Fitting a minibinder to a MarR-type helix-turn-helix protein

The binder covers a mostly helical surface of its target, an HTH marR-type domain-containing protein, where leucines, isoleucines and methionines lie among charged and polar side chains. The binder has 65 residues and meets this surface with two helices. All structures and outcomes here are computed from models of the interface, not measured.

Target sequence: MDISRLIRNLNIVVRTLKRQINGPMNKLGLNDSNYYMVLRVYDQPGITQEELSMDMKRERSLVTKSVNKLIKSNWIKVKNDDTDKRVLHLYPTELAREHHTELMGILRDNNETGLEMLTSTEKTMFLQLLQKITDAMDDRP

Starting binder: SSLSGLSFLLAALTKIAAELTVHYLEQKIKETGDPNDAEANRMIKEGKRDAAEAERIMRELKRRQ

Backbone model:
């Protein structure tokens, strides 16, 4: 298998797994790219929008757009800082609290739907290889 | 620390696919391509962004273990 075919196959698997996450997330008005913002705000109520942007390593305008959608869909609420009205503090809503366990379940889902064609041994080896590769990549700045 | 779950699998595969794509395109430009190929350079930039985002998600998942 050459490199271009490997890349193509990896992207097919990525697309498939994305759909699996987005299924339950879309029913909640979330997606695979923004649900972790809901979780992050839940973990640190009062986190500022600037702190969230820095943590996510995303452009402020993109984070602002995502946060505004999450406010509109009632996943996050916002308060201005008492002394600097340009500072926005983010808090979880009751909706976020009600669904927290479900969102965490998706993060830690050990049901490997989409990989059921692999044996138990193959899944274990595959996950070990992925961990080895990503660990090596993390060692590079 | 051993990580499992659908979100980790997605992030890990996204990072690997993006980094391989970037490496492949950079090799192609070096060997036979035009170093000013705007489309290839755009794809390389986007691949580096995708890899960085995947790495961030993996760090978040590790933090929550």
């Amino acid at each position: 298998m050459d490199i271009s075919r490997l890349i193509r196959n990896l992207n097919i698997v990525v697309r498939t797994l994305k759909r699996q996450i987005n299924g339950p997330m879309n029913k909640l008005g979330l997606n695979d790219s923004n649900y972790y913002m809901v979780l992050r705000v839940y973990d640190q109520p009062g986190i500022t929008q600037e702190e969230l942007s820095m943590d996510m390593k995303r452009e402020r305008s993109l984070v602002t757009k995502s946060v505004n959608k999450l406010i509109k869909s009632n996943w996050i609420k916002v308060k201005n800082d008492d002394t600097d009205k340009r500072v926005l503090h983010l808090y979880p809503t009751e909706l976020a609290r009600e669904h927290h366990t479900e969102l965490m379940g998706i993060l830690r889902d050990n049901n490997e739907t989409g990989l059921e064609m692999l044996t138990s041994t193959e899944k274990t080896m595959f996950l070990q290889l992925l961990q080895k590769i990503t660990d090596a990549m993390d060692d590079r700045p | 620390s051993s990580l499992s779950g659908l979100s980790f699998l997605l992030a890990a595969l996204t990072k690997i696919a993006a980094e391989l794509t970037v490496h492949y395109l950079e090799q192609k430009i070096k060997e036979t391509g035009d170093p000013n190929d705007a489309e290839a350079n755009r794809m390389i930039k986007e691949g580096k962004r995708d890899a960085a985002e995947a790495e961030r998600i993996m760090r978040e998942l590790k933090r929550r273990q």

Each variant makes replacements in the template, meaning the best binder so far.

What happens on changing glutamate 19 to methionine and tyrosine 24 to arginine? In the first helix, the glutamate touches target Met137 and pairs with Arg140, while the tyrosine lies against target Ile3 and Ile7. The predicted loss is large. The methionine keeps Met137 but cannot form the salt bridge, and the arginine leaves the isoleucines to hydrogen-bond with target Ser4. Either sacrifice could be responsible.

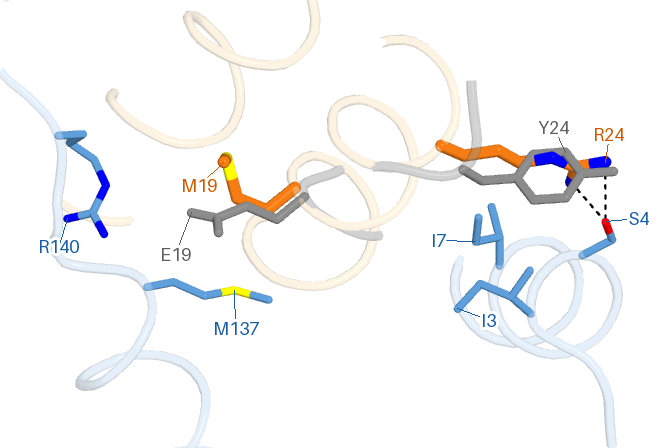
Glutamate 19 to methionine and tyrosine 24 to arginine, old side chains gray and new orange, with target Ile3, Ser4, Ile7, Met137 and Arg140 in blue. These views use one predicted model apiece and draw its polar contacts as dashes; the text counts only contacts that most of the models share.

How does leucine 3 to phenylalanine fare with leucine 10 to arginine? The first, in a loop, grazes target Gln131; the second nestles among target Val14, Leu17, Lys18 and Ile21. The calculation strongly disfavors the pair. The phenylalanine reaches target Leu127, but the arginine retains only Leu17. Positive charge probably suits this greasy patch poorly, especially beside a lysine.

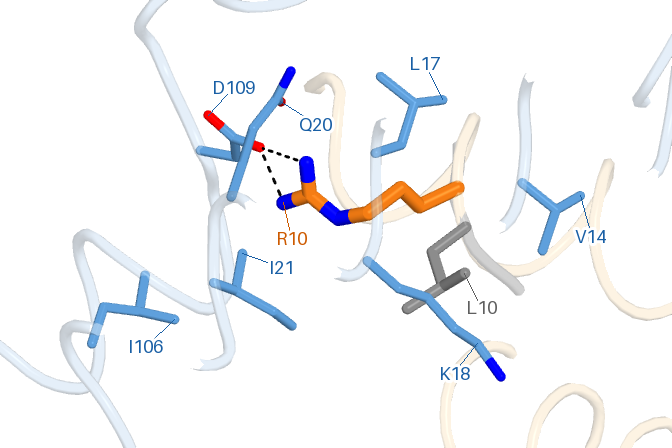
Leucine 10 to arginine, with target Val14, Leu17, Lys18 and Ile21.

What about leucine 10 to threonine, in that same patch, with threonine 14 to isoleucine, where the old residue skims target Val14? This brings a large predicted loss. The binder cannot be placed reliably, so its new contacts are unknown. Position 10 may need leucine's nonpolar reach, which threonine lacks.

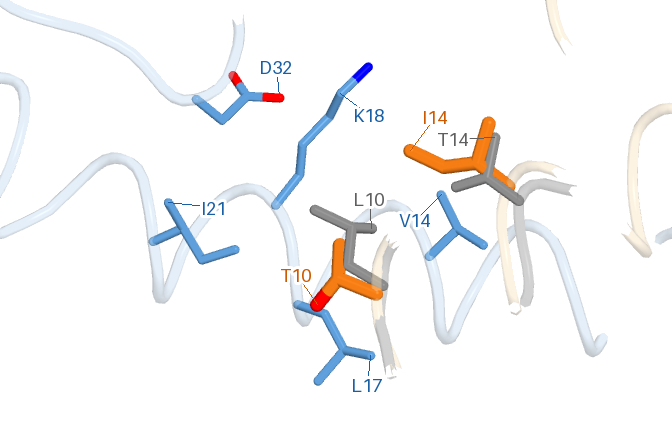
Leucine 10 to threonine and threonine 14 to isoleucine, overlaid on the template's pose, with target Val14, Leu17, Lys18 and Ile21.

What follows from serine 4 to alanine and lysine 15 to leucine? The loop serine brushes target Asn110, and the lysine touches target Met137 and pairs with Asp138. The prediction is essentially unchanged, and the template stays. The alanine remains peripheral, while the leucine keeps Met137 without the salt bridge. That bridge may be dispensable, or offset by contacts gained elsewhere.

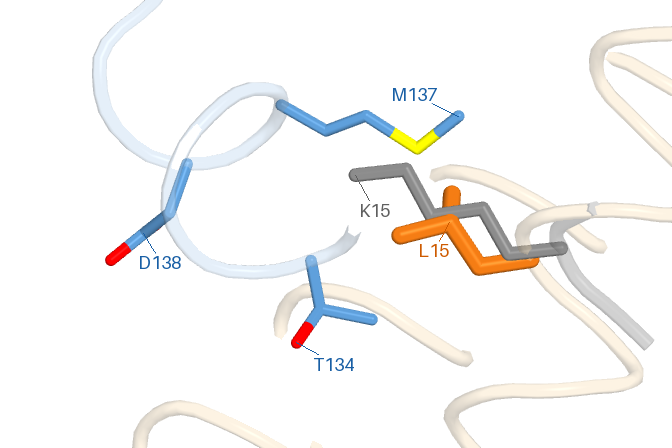
Lysine 15 to leucine, with target Thr134, Met137 and Asp138.

How do glycine 5 to aspartate and threonine 21 to isoleucine compare with the template? The loop glycine lightly meets target residues Leu107 through Asn110, and the threonine grazes target Ile7. The variant is heavily disfavored by the calculation. Its placement is too uncertain for contacts to explain why, though aspartate might crowd the loop or repel target Asp109.

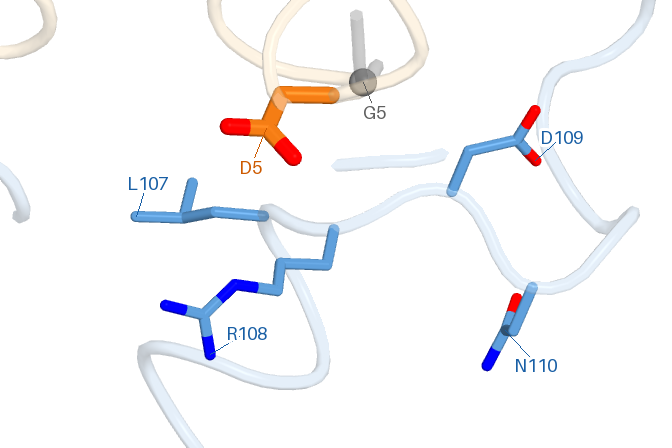
Glycine 5 to aspartate, with target Leu107, Arg108, Asp109 and Asn110.

What comes of leucine 9 to histidine and leucine 61 to phenylalanine? The former rests against target Leu17 and Leu115, the latter, in the second helix, against target Leu107. A large loss is predicted, and no dependable arrangement emerges. Burying polar histidine among leucines is a plausible cost, although the bulkier phenylalanine could contribute.

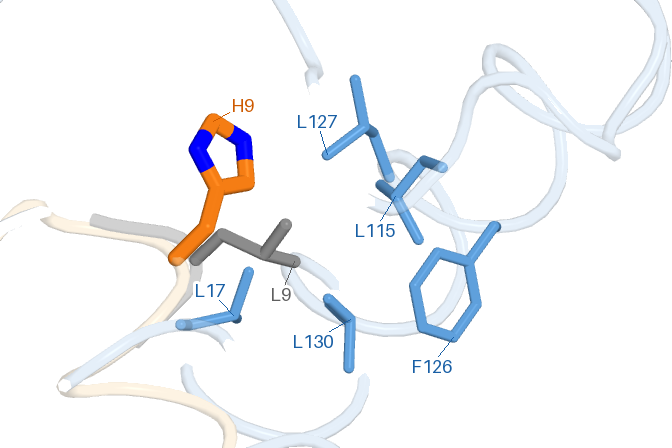
Leucine 9 to histidine, overlaid on the template's pose, with target Leu17, Leu115, Phe126, Leu127 and Leu130.

What is the effect of alanine 12 to methionine and glutamate 60 to aspartate? The alanine hardly reaches target Thr134, and the glutamate sits near target Asp43 and Asp55. The calculation favors this variant, which becomes the template. The methionine extends to target Leu130, and the shorter aspartate settles against target Tyr36, clear of those acids. Fuller packing, reduced repulsion or both may explain the gain.

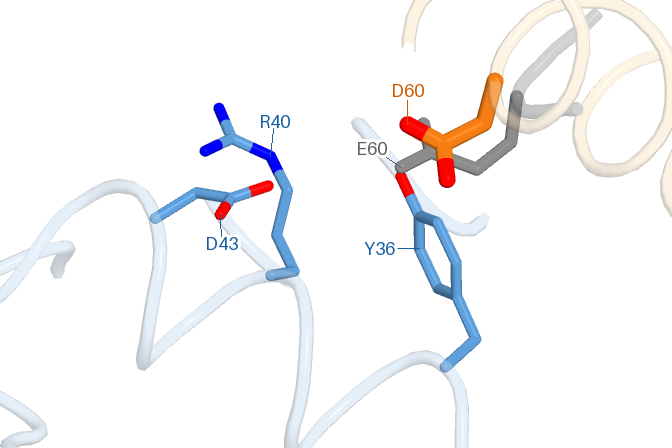
Glutamate 60 to aspartate, with target Tyr36, Arg40 and Asp43.

Where do serine 7 to glutamine and methionine 58 to alanine lead? The serine contacts target Leu107, and the methionine target Thr134. They lead to a large predicted loss. The glutamine adds a hydrogen bond to target Tyr35, but the alanine has no lasting contact. Lost methionine bulk may outweigh the new bond, or glutamine may fit awkwardly.

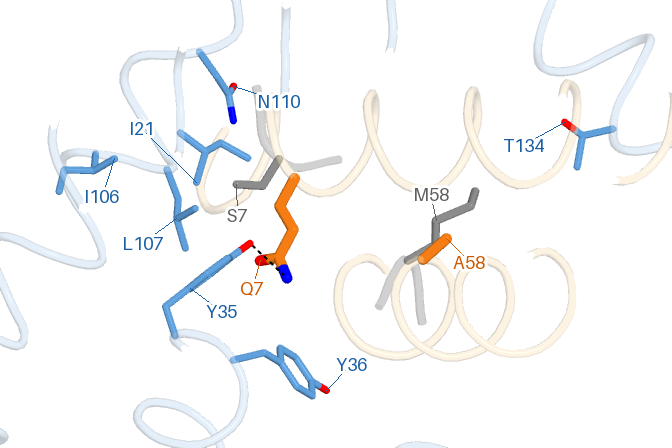
Serine 7 to glutamine and methionine 58 to alanine, with target Tyr35, Leu107 and Thr134.

How does the design respond to leucine 20 to asparagine and arginine 49 to asparagine? The leucine touches target Ile7 and Met137, while the arginine lies against the like-charged target Arg58. It is strongly disfavored by the calculation, with no trustworthy placement. A polar amide in the leucine's hydrophobic site probably costs more than any relief from repulsion.

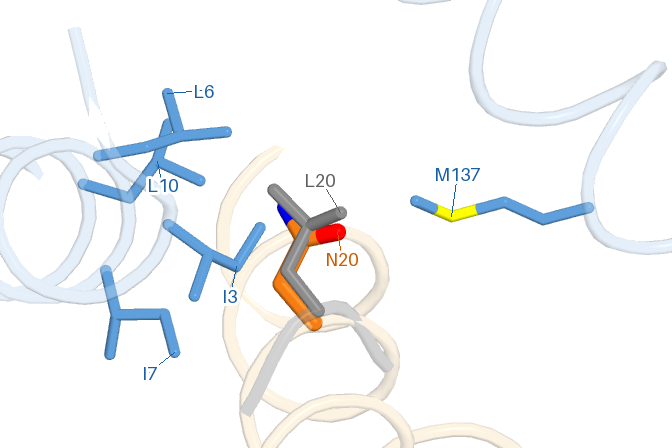
Leucine 20 to asparagine, with target Ile3, Leu6, Ile7, Leu10 and Met137.

What happens at the binder's tail with arginine 64 to tryptophan and glutamine 65 to phenylalanine? The arginine touches target Leu39 and Met104 and pairs with Asp43; the glutamine has no regular partner. The result is a predicted gain, and both replacements join the template. Tryptophan keeps those neighbors, now hydrogen-bonding to Asp43, and adds target Tyr36 and Arg40. Phenylalanine covers target Met104, Leu107 and Arg108, and binder Asp60 gains a salt bridge to target Arg40. The rings likely help by burying more surface, though their shares cannot be separated.

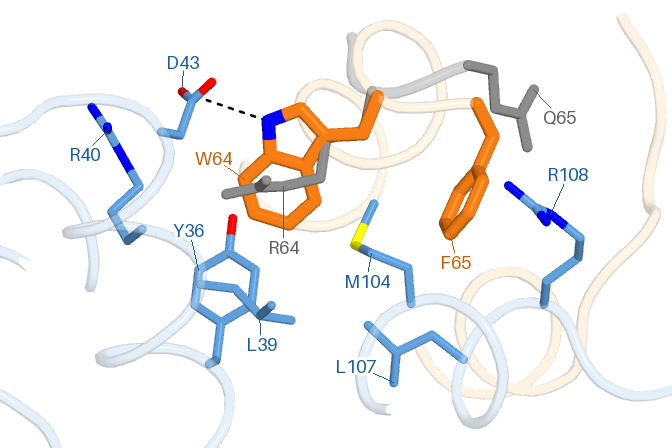
Arginine 64 to tryptophan and glutamine 65 to phenylalanine, with target Tyr36, Leu39, Arg40, Asp43, Met104, Leu107 and Arg108.

What of leucine 6 to phenylalanine and alanine 17 to arginine? The leucine lies against target Leu17, Gln20 and Ile21, the alanine against target Leu10. The calculation disfavors them. The ring adds target Thr113, and the arginine hydrogen-bonds to target Asn11 but approaches Lys18. Repulsion or crowding may be the cost, and binder Asp60 also loses its salt bridge.

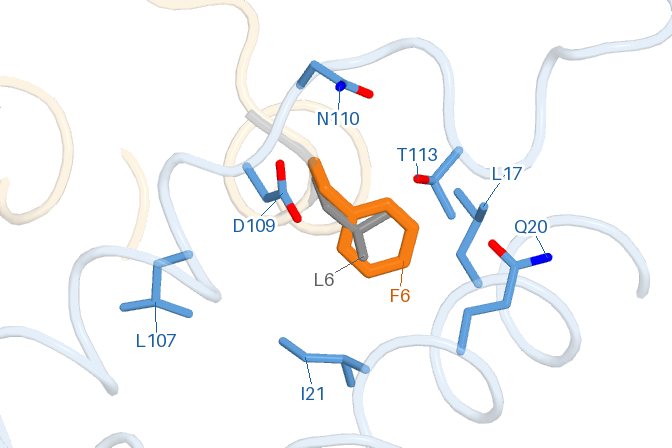
Leucine 6 to phenylalanine, with target Leu17, Gln20, Ile21 and Thr113.

How does threonine 21 to tyrosine combine with methionine 58 to threonine? The old threonine just reaches target Ile7, and the methionine meets target Thr134. A loss is predicted. The tyrosine now leans on Ile7, but position 58 lets go of the target, again suggesting that a long side chain is useful there.

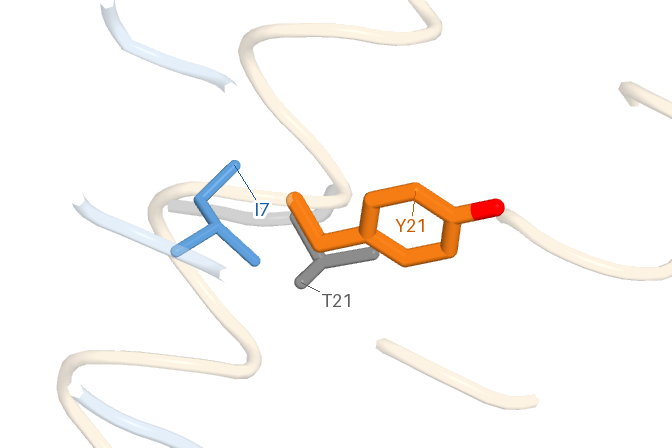
Threonine 21 to tyrosine, with target Ile7.

What results from isoleucine 57 to alanine and arginine 63 to asparagine? In this template, the isoleucine touches target Tyr36 and the arginine pairs with target Asp43. This variant is disfavored by the calculation. Neither shorter side chain holds a contact, so the missing packing, the missing salt bridge or both probably matter.

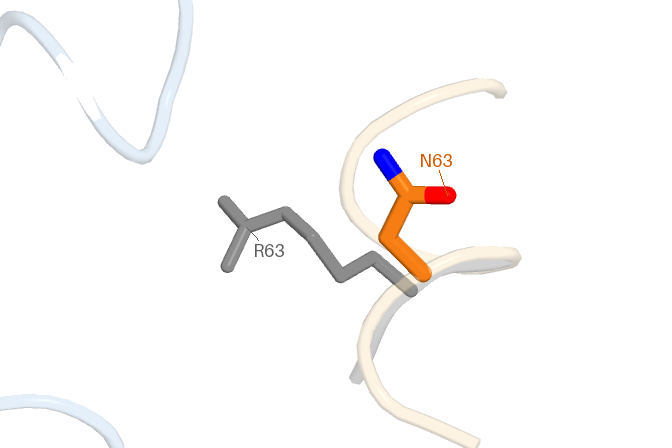
Arginine 63 to asparagine, with the old binder overlaid on the new pose and no target residue near enough to draw.

And glutamate 55 to leucine with arginine 63 to proline? The glutamate sits near the like-charged target Asp138, and the arginine bridges to target Asp43. Here the predicted loss is large. The leucine only skims Asp138, the bridge disappears, and binder Trp64 loses target Tyr36. Proline, which lacks a backbone amide hydrogen, may distort the helix end.

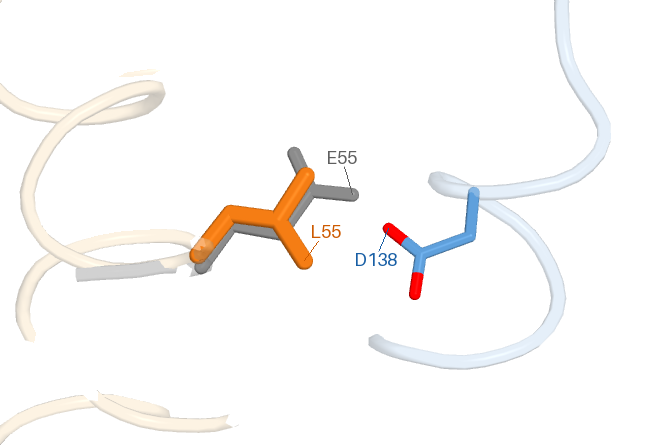
Glutamate 55 to leucine, with target Asp138.

What do leucine 13 to tyrosine and alanine 52 to valine bring? The leucine contacts target Val13 and Leu130, and the alanine target Lys57. The calculation comes out strongly against them. Both keep those partners, and the tyrosine adds target Leu10, Leu17 and Phe126, while binder Leu9 loses target Leu17. Despite its wider reach, tyrosine probably overfills this nonpolar pocket or buries its hydroxyl unpaired.

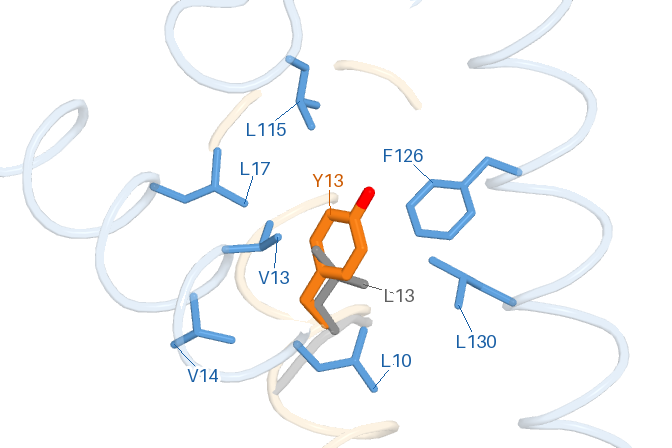
Leucine 13 to tyrosine, with target Leu10, Val13, Leu17, Phe126 and Leu130.

How do alanine 52 to glutamine and arginine 56 to phenylalanine fare? The alanine touches target Lys57; the arginine pairs with target Asp55 but lies near Arg40. The calculation finds little difference, leaving the template in place. Both new residues rest against Lys57. Removing an attraction and a repulsion together may roughly cancel.

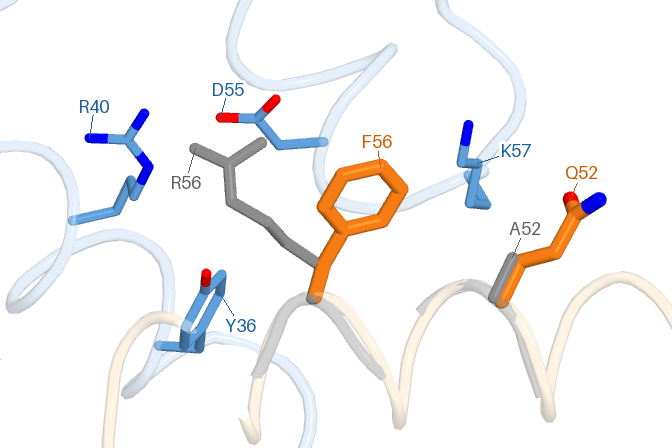
Alanine 52 to glutamine and arginine 56 to phenylalanine, with target Tyr36, Arg40, Asp55 and Lys57.

The best design overall carries Met12, Asp60, Trp64 and Phe65. It shows a large predicted gain over the start, with a confidently modelled interface.

Final binder: SSLSGLSFLLAMLTKIAAELTVHYLEQKIKETGDPNDAEANRMIKEGKRDAAEAERIMRDLKRWF

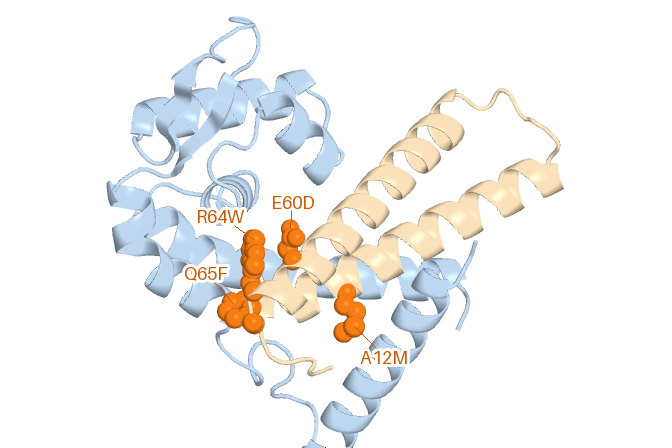
The final complex, target pale blue and binder pale orange, with side chains that differ from the start as orange spheres.

Against this target, the predictions favor a first helix with an aliphatic face: binder Leu6, Leu9, Leu10, Met12, Leu13, Ile16 and Leu20, edged by Glu19 beside target Arg140 and by the ring of binder Tyr24. On the second helix, they favor nonpolar bulk at binder Ile57 and Met58, a short acid at position 60 near target Tyr36 and Arg40, and a positive residue at 63 facing target Asp43. Aromatic rings at binder positions 64 and 65 suit the patch around target Met104.

Because replacements came in pairs, each single-position preference is an inference. Binder positions 4, 15 and 56 appear tolerant. The predictions argue against polar or charged residues on the hydrophobic face, larger rings at 6 and 13, short side chains at 57 and 58, and proline near the end of the second helix.